# Tuning a helical minibinder against a cyanobacterial anti-sigma factor antagonist

The surface this binder covers is a mostly helical face of an anti-sigma factor antagonist from Cyanophyceae. It combines a patch of leucine, methionine and valine side chains with polar and charged neighbours.

Target sequence: MSVVVSTFQPMVIQPPETLDVSTAPVFQADLMAAIAASSADIWVDMAEVTSLDSAGLMALVTGLTRAQSLNREFYLCNVSSSARIVFELTQLDRIFAFKEESLPAKPLAA

Starting binder, 94 residues: NELLKDAKQFVKIMETLVKSMKERLEEFISDEDSSDKIKFLHDLISPYYEFLDDYENELEAMISDDKEIKKVIKKIKKFKKELRPLIKKARKNL

Predicted structure:
């Protein structure tokens, strides 16, 4: 039996606490650059996100779109109960995969 | 073409989103105690028209002769036409 030695290491990115029209373009650019720079699955750590509007949702949809076109998994992690309501209202909870507890929830050393 | 694959996938997601917003708005309007939910939904969907307009313009500027891109643009125009009355309906119920 052959075992792949490589360690699973998702690409983790954290949106700002307010993911809205003023921050979403920069976050989207960073997300797309990170997806392009790696072949790893994508984990978006939503732990700091307290405000999310349609611009923020569209940035996440853009990342999801790219990941799906590349056959890579895209997860939303640590999504607060209030943010979950946004996804439920839009039924985007049907297209995003959520992780209730995330391995990458721990920040890498600064 | 990577641009085309992204655009097609985006349209699939947007079709679901627009349909869901329409259904949710109708549900909340019929429920007397939903004014906060209607305001939340209105604020959530109101900028989508401009997002779709910006994306439409971006696609038109980059690839004008591609038949598949033109189909995507047509669907984006349809979503804009569906969103405008939803935004107005939500506003009337605030």
């Amino acid at each position: 039996m052959s075992v792949v030695v490589s360690t699973f290491q998702p690409m983790v990115i954290q949106p700002p606490e307010t993911l809205d029209v003023s921050t979403a373009p920069v976050f989207q650019a960073d997300l797309m650059a990170a997806i392009a720079a790696s072949s790893a699955d994508i984990w978006v750590d939503m732990a700091e996100v307290t405000s999310l509007d349609s611009a923020g949702l569209m940035a996440l949809v853009t990342g999801l779109t790219r990941a799906q076109s590349l056959n890579r998994e895209f997860y939303l992690c640590n999504v607060s109960s209030s943010a979950r309501i946004v996804f439920e209202l839009t039924q985007l909870d049907r297209i995003f995969a959520f992780k209730e507890e995330s391995l990458p929830a721990k920040p890498l050393a600064a | 073409n990577e641009l085309l694959k992204d655009a097609k996938q985006f349209v699939k997601i947007m079709e679901t989103l627009v349909k869901s917003m329409k259904e949710r708005l109708e549900e909340f309007i019929s429920d007397e105690d939903s004014s906060d939910k209607i305001k939340f939904l209105h604020d959530l969907i109101s900028p989508y028209y401009e997002f779709l307009d910006d994306y439409e313009n971006e696609l038109e500027a980059m690839i004008s002769d591609d038949k598949e891109i033109k189909k995507v643009i047509k669907k984006i125009k349809k979503f804009k036409k569906e969103l405008r009355p939803l935004i107005k309906k939500a506003r009337k119920n605030l």

Every verdict on binding here comes from a predicted interface, so structures and outcomes alike are computed rather than measured.

At the start, binder helix 1 supplies the polar contacts, including a salt bridge from Asp6 to target Arg66, and rests Leu17 on target Leu92. Helix 2 covers target Ser54, Leu57, Met58 and Val86. Each trial changes the best binder so far, called the template, and is compared with it. Residues belong to the binder unless marked as the target's.

## Trial 1: Asp6 to Val, Ser20 to Gln

This variant is predicted to bind much more weakly. In the template, Asp6 pairs with target Arg66 and hydrogen bonds to target Ser69, while Ser20, further along helix 1, touches target Gln91. Valine can make neither of the aspartate's bonds, a plausible cost, but the variant has no reliable placement in which to inspect either change.

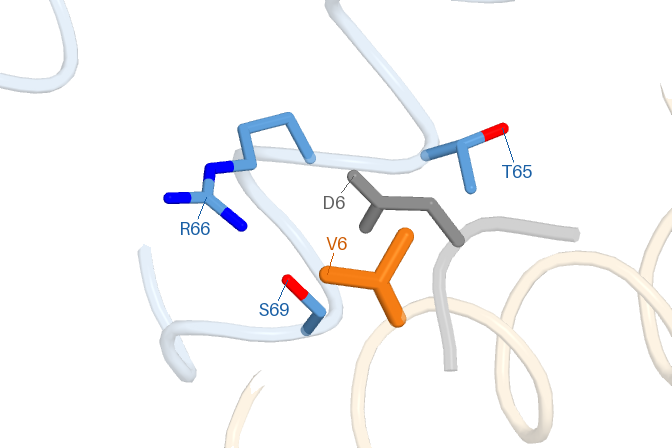
Asp6 to Val beside target Thr65, Arg66 and Ser69, with the old side chain gray, the new one orange and target residues blue. Here and below, any dashes link polar atoms that lie close in one sampled model; the text follows the consensus of the predictions, so the two can differ.

## Trial 2: Phe10 to Leu, Arg24 to Tyr, Leu44 to Glu

The prediction is for far weaker binding. Originally, Phe10 grazes target Thr65, Arg24 hydrogen bonds to the backbone of target Glu88, and Leu44 lies against target Ser54 and Leu57. The variant cannot be docked with confidence. A charged glutamate beside the hydrophobic patch is a reasonable suspect, though it is not tested alone.

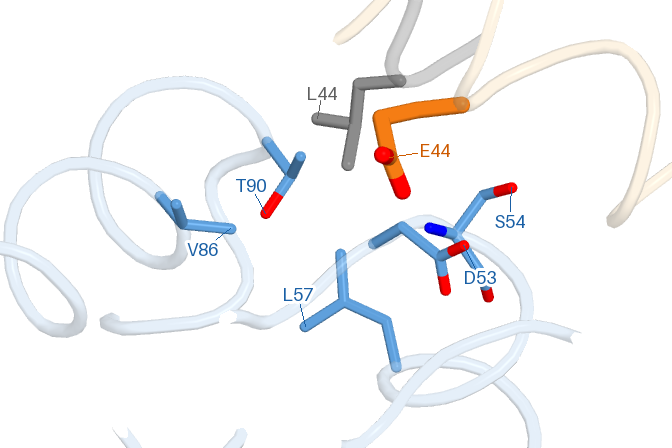
Leu44 to Glu among target Asp53, Ser54, Leu57, Val86 and Thr90.

## Trial 3: Gln9 to Ala, Leu44 to Val, Tyr48 to Leu

With these smaller side chains, the design is predicted to bind much more tightly, and it becomes the template. Ala9 gives up the glutamine's hydrogen bond to target Gln68 but sits against that residue and target Ser69. On helix 2, position 44 moves from target Ser54 and Leu57 to target Thr90, while Leu48 keeps the contact with target Met58.

Elsewhere, Leu17 and Ser20 gain packing and a hydrogen bond, respectively, with target Gln91, and Arg24 loses its backbone bond. Less bulk may let the helices seat better, but the credit belongs to the set.

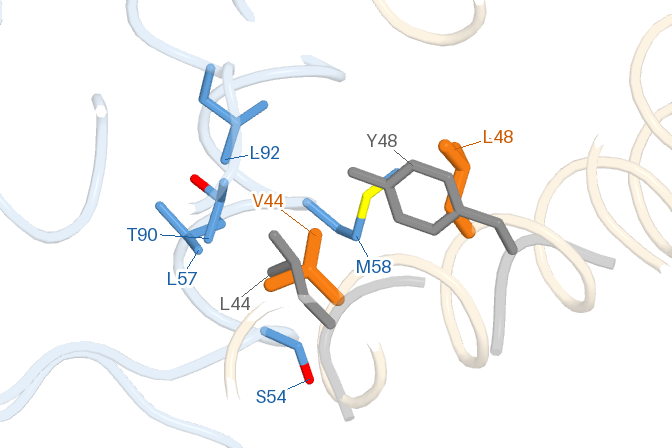
Leu44 to Val and Tyr48 to Leu near target Ser54, Leu57, Met58 and Thr90, with the old binder laid onto the new pose.

## Trial 4: Ser20 to Ala, Arg24 to Lys, Pro47 to Leu

Modelled binding weakens sharply. Ala20 cannot keep the hydrogen bond to target Gln91, and Lys24 lacks the arginine's salt bridge to target Glu88. On helix 2, Leu47 extends the proline's contact with target Ser54 to target Ala55 and Met58, but Ile13 leaves target Ile95 and Val44 leaves target Thr90. The added contacts apparently do not repay those lost.

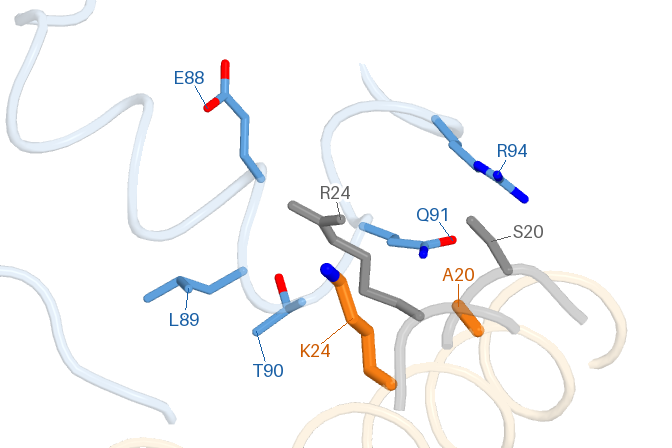
Arg24 to Lys and Ser20 to Ala with target Glu88, Leu89, Thr90, Gln91 and Arg94.

## Trial 5: Lys5 to Leu, Ile13 to Phe

This design is expected to bind far more weakly. Position 5 has little contact in either form, whereas Ile13, midway along helix 1, nestles among target Leu64, Thr65, Gln68 and Ile95. Phe13 instead meets target Met58, Val61, Leu92 and Ile95, and the binder shifts, breaking the hydrogen bond from Asp6 to target Ser69. The ring is probably too large for the isoleucine's niche.

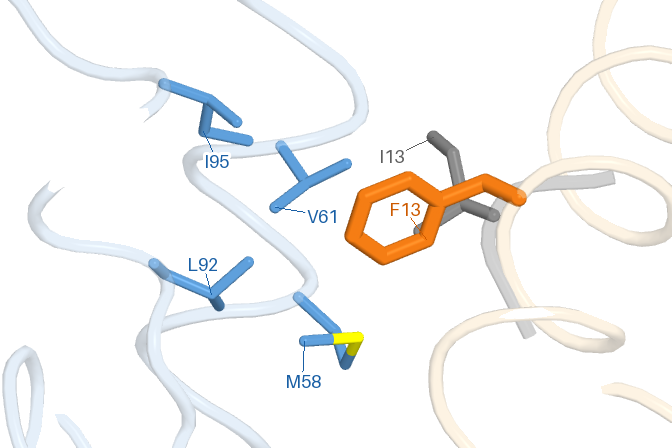
Ile13 to Phe near target Met58, Val61, Leu92 and Ile95, with the old binder laid onto the new pose.

## Trial 6: Asp6 to Tyr, Phe10 to Asn, Met21 to Arg

Predicted binding falls steeply. These helix 1 changes remove the charge that pairs with target Arg66, the ring lying on target Thr65 and the methionine against target Gln91. No trustworthy arrangement of the complex emerges, so the loss cannot be divided among them.

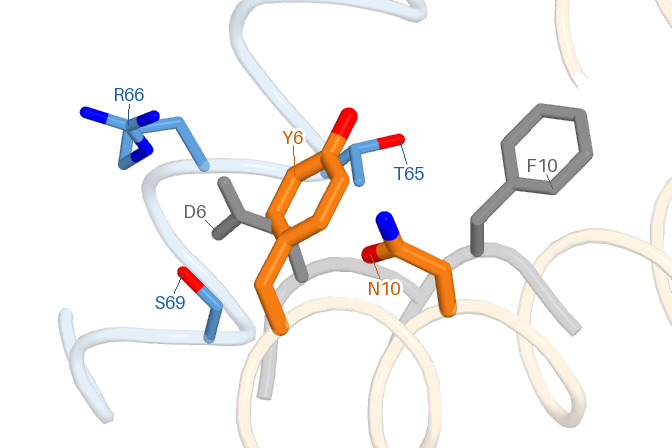
Asp6 to Tyr and Phe10 to Asn near target Thr65, Arg66 and Ser69, with the variant laid onto the earlier design's pose.

## Trial 7: Arg24 to Lys, Pro47 to Leu, Lys70 to Leu

Here too the binder is predicted to bind much more weakly. Position 70, on helix 3, has no lasting contact before or after. As in trial 4, Lys24 drops the salt bridge, Leu47 spreads onto target Ala55 and Met58, and Ile13 parts from target Ile95. Ser20 is intact this time, which directs suspicion toward the two shared changes.

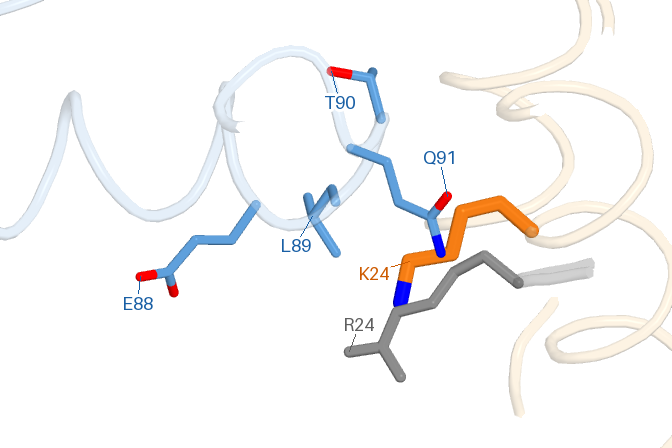
Arg24 to Lys beside target Glu88, Leu89, Thr90 and Gln91.

## Trial 8: Thr16 to Asp, Arg24 to Leu

Much weaker binding is predicted for this pair. Thr16 normally rests on target Ile95, an unfriendly neighbour for a carboxylate, and leucine cannot reproduce the salt bridge from Arg24 to target Glu88. Either could matter, but the variant's position on the target is too uncertain to show new contacts.

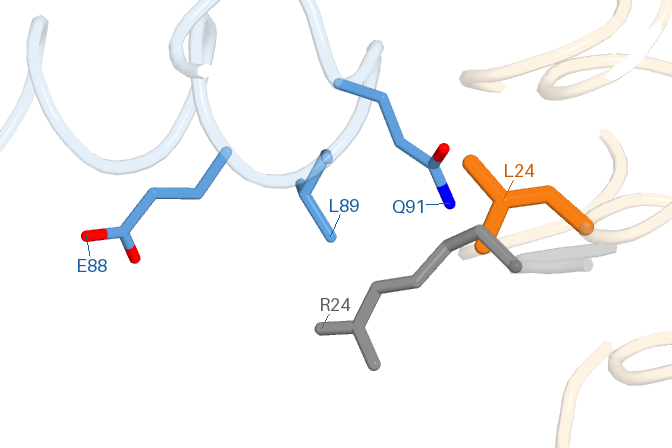
Arg24 to Leu with target Glu88, Leu89 and Gln91.

## Trial 9: Leu17 to Ile, Lys37 to Phe

The result is a large drop in predicted affinity. Position 37 on helix 2 touches target Leu89 with either side chain. Ile17 keeps target Leu92 and Ile95 but trades target Gln91 for Val61, while Ser20 loses target Gln91 and Ile13 loses target Ile95. Isoleucine branches closer to the backbone than leucine, which may unsettle its neighbours.

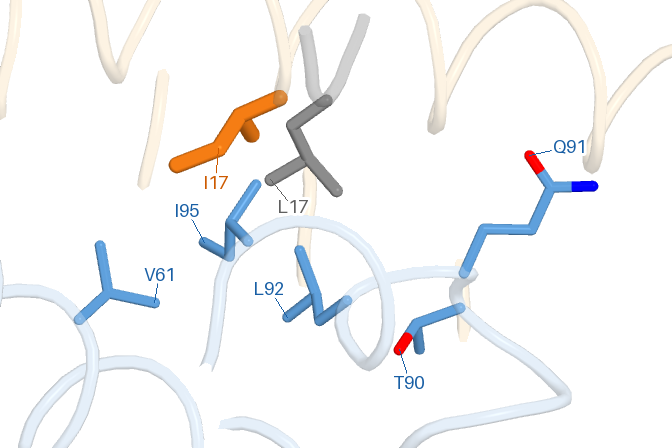
Leu17 to Ile among target Val61, Thr90, Gln91, Leu92 and Ile95.

## Trial 10: Met14 to Gln, Leu17 to Trp, Leu48 to Val

This combination is predicted to bind more weakly. Position 14 only skims target Val61 either way. Trp17 reaches target Met58 and Val61 and hydrogen bonds to the backbone of target Thr90, but Thr16 loses target Ile95 and Ser20 its bond to target Gln91. The shorter Val48 hardly reaches target Met58. Crowding at one position and a gap at another could explain the result.

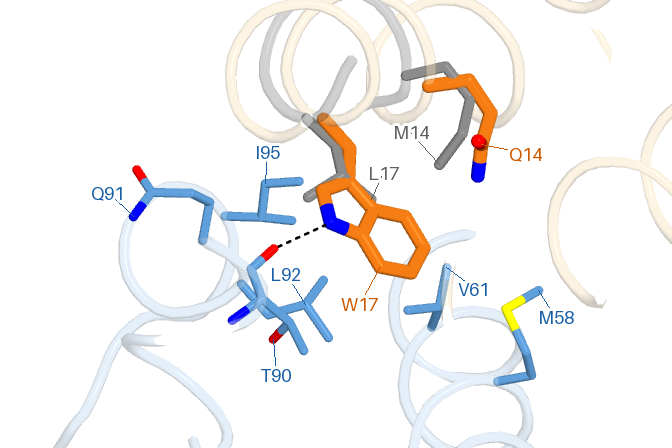
Leu17 to Trp and Met14 to Gln near target Met58, Val61, Thr90, Gln91, Leu92 and Ile95.

## Trial 11: Glu2 to Gln, Arg24 to Lys

The variant is predicted to bind more tightly, and both changes enter the template. Glu2, at the start of helix 1, has no stable contact, whereas Gln2 lies against target Arg66 and hydrogen bonds to target Ser69. Lys24 stays on target Gln91 without the salt bridge to target Glu88.

Gln2 looks like the source of the gain, although it is not isolated. The salt bridge seems dispensable, making Leu47 the likelier problem in trials 4 and 7.

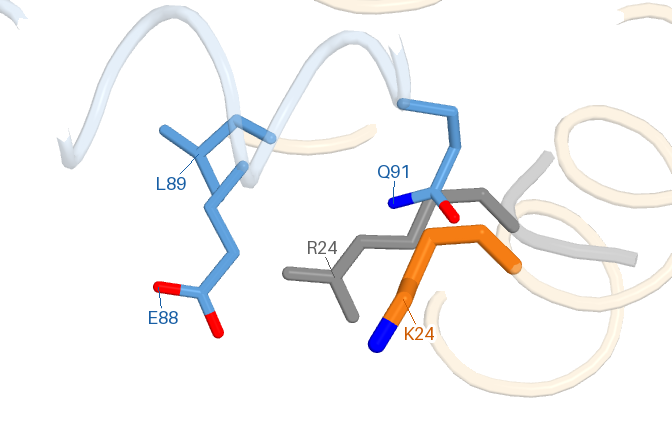
Arg24 to Lys next to target Glu88, Leu89 and Gln91.

## Trial 12: Ala9 to Pro, Thr16 to Ser, Lys24 to Met

Against the new template, computed binding is far weaker. Ser16, lacking threonine's methyl group, lets go of target Ile95. Met24 adds target Leu89 and Thr90, but Leu17 and Met21 come off target Gln91. Pro9 touches the same residues as alanine, so its contacts explain nothing, though proline lacks a backbone NH and may distort helix 1.

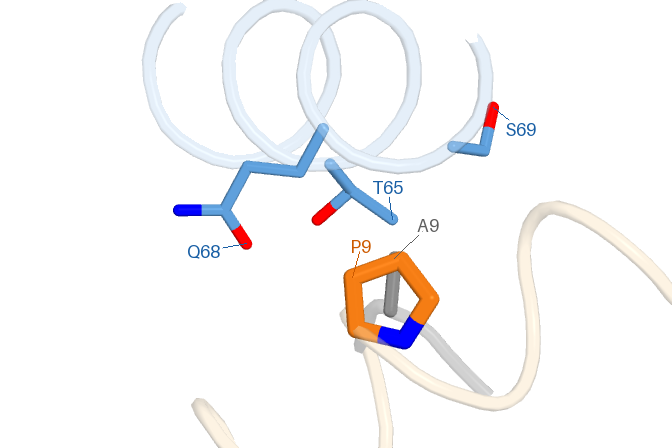
Ala9 to Pro with target Thr65, Gln68 and Ser69.

## Trial 13: Leu17 to Ile, Phe51 to Ala

This pair leaves a design expected to bind much more weakly. On helix 2, Phe51 covers target Met58, which alanine scarcely reaches. Ile17 again swaps target Gln91 for Val61, and Ile13 again loses target Ile95. The repeat suggests that leucine's shape matters, although Ile17 has a companion change both times.

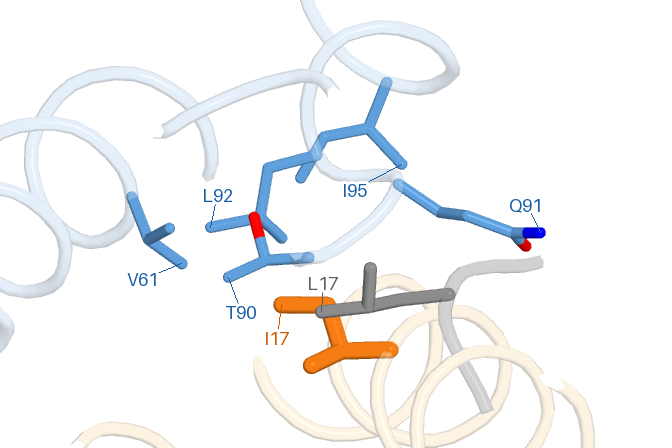
Leu17 to Ile beside target Val61, Thr90, Gln91, Leu92 and Ile95.

## Trial 14: Gln2 to Glu, Asp6 to Ser, Thr16 to Val

Predicted affinity drops a long way. Val16 preserves the contact with target Ile95, but Glu2 and Ser6 give up the hydrogen bonds to target Ser69, and the salt bridge to target Arg66 disappears. The damage probably lies in this polar cluster, where a negative charge at position 2 does not stand in for Asp6.

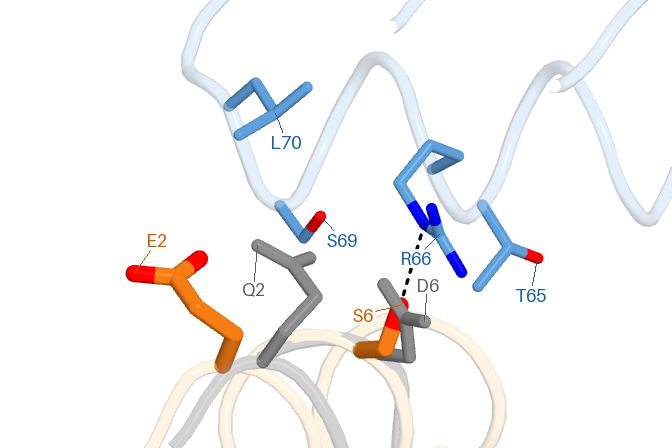
Asp6 to Ser and Gln2 to Glu near target Thr65, Arg66, Ser69 and Leu70.

## Trial 15: Met21 to His, Phe28 to Met

The design is predicted to bind more weakly. His21 retains the methionine's contact with target Gln91 and adds a hydrogen bond to the backbone of target Thr90. Late in helix 1, however, Met28 fails to replace the phenylalanine on target Leu89. Losing that hydrophobic cover may outweigh the new bond.

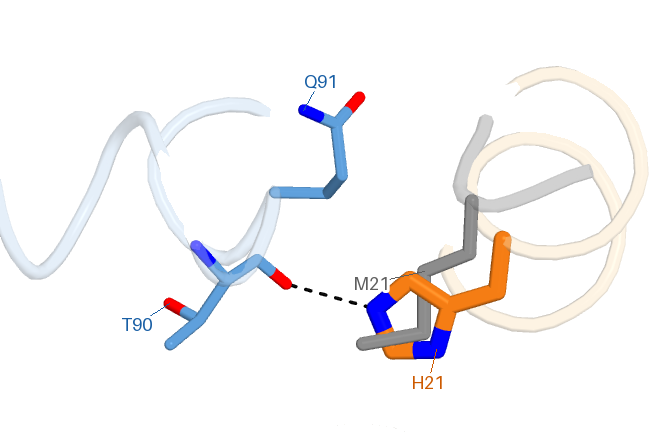
Met21 to His with target Thr90 and Gln91.

## Trial 16: Asp6 to Met, Leu41 to Ile

Far weaker binding is computed for this variant. Met6 lies along target Thr65 and Arg66 without the aspartate's polar bonds, and Gln2 also loses its bond to target Ser69. On helix 2, Ile41 only brushes target Thr90, where leucine sits firmly. Both changes plausibly contribute.

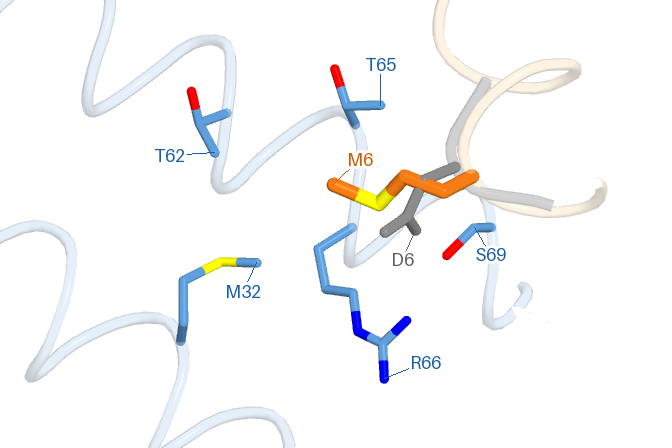
Asp6 to Met near target Thr62, Thr65, Arg66 and Ser69.

## Trial 17: Asp6 to Trp, Ser20 to Ala

This binder is predicted to bind much more weakly. Trp6 leans on target Thr65 and Arg66, but the salt bridge goes, as do the bonds from positions 2 and 6 to target Ser69. Ala20 still touches target Gln91 and Arg94, without serine's hydrogen bond. At these polar sites, packing seems a poor substitute for matched charges and hydrogen bonds.

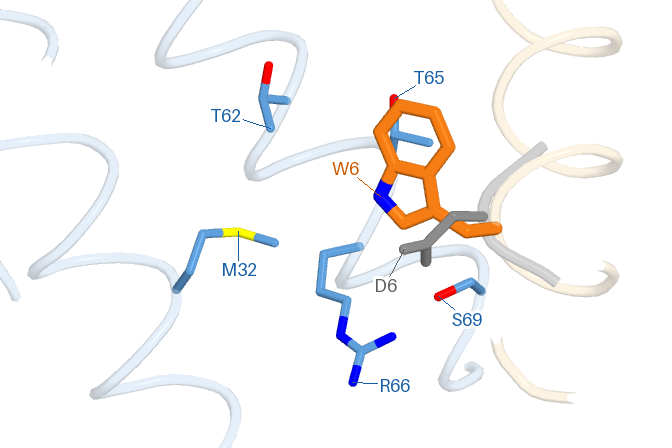
Asp6 to Trp near target Thr62, Thr65, Arg66 and Ser69.

## Trial 18: Met21 to Gln, Phe79 to His

Tighter binding is predicted, and both changes are kept. Gln21 stays against target Gln91 and, unlike methionine, hydrogen bonds to the backbone of target Thr90. His21 makes that bond in trial 15, but here Phe28 remains. Ser20 gains a bond to target Arg94, Phe10 meets target Thr65 and Val44 reaches target Leu92, while Leu17 leaves target Gln91 and Pro47 leaves target Ser54.

Position 79 on helix 3 has no persistent target contact in either form. Gln21 is thus the more direct explanation, though His79 could act through the fold.

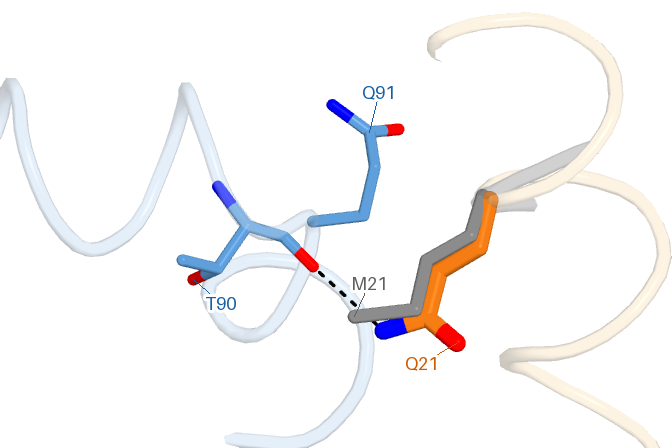
Met21 to Gln with target Thr90 and Gln91.

## The resulting design

The best design overall comes from trial 18 and is predicted to bind much more tightly than the start. It carries Glu2 to Gln, Gln9 to Ala, Met21 to Gln, Arg24 to Lys, Leu44 to Val, Tyr48 to Leu and Phe79 to His, and its interface is modelled with confidence.

Final sequence: NQLLKDAKAFVKIMETLVKSQKEKLEEFISDEDSSDKIKFLHDVISPLYEFLDDYENELEAMISDDKEIKKVIKKIKKHKKELRPLIKKARKNL

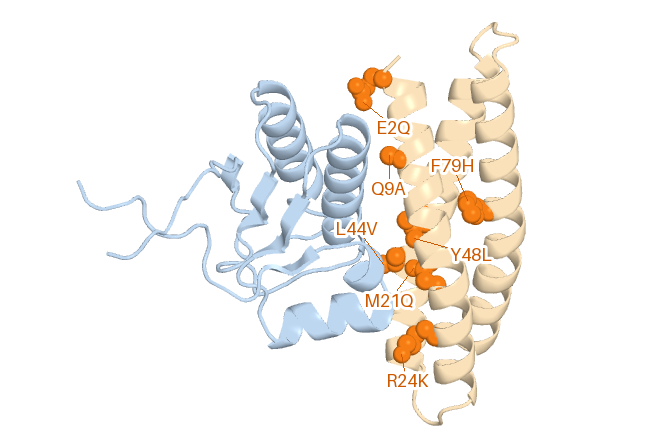
The whole final complex, with the target pale blue, the binder pale orange and side chains that differ from the start as orange spheres.

## What this target wants from a binder

The predictions favor hydrophobic packing between two polar anchors, though preferences at single positions are inferred from grouped changes. At one end, Asp6 and Gln2 engage target Arg66 and Ser69. Every design replacing Asp6, whether with Val, Tyr, Ser, Met or Trp, is predicted to bind much more weakly. At the other end, neutral hydrogen bonding side chains fit well: Ser20 for target Gln91 and Arg94, and Gln21 for the backbone of target Thr90.

Between them, the models favor modest, well-fitted side chains: Ala9 against the target helix, Ile13, Thr16 and Leu17 around target Ile95, and Leu41 and Val44 on target Thr90. Pro47, Leu48 and Phe51 cover target Met58, while Phe28 and Phe40 cover target Leu89.

The predictions argue against extra bulk at binder positions 13, 17 and 47, isoleucine at 17, negative charge at 16 or 44, proline at 9, and side chains too short to reach target Met58. A new contact is seldom favored when it comes at the cost of an anchor or of the packing around target Ile95.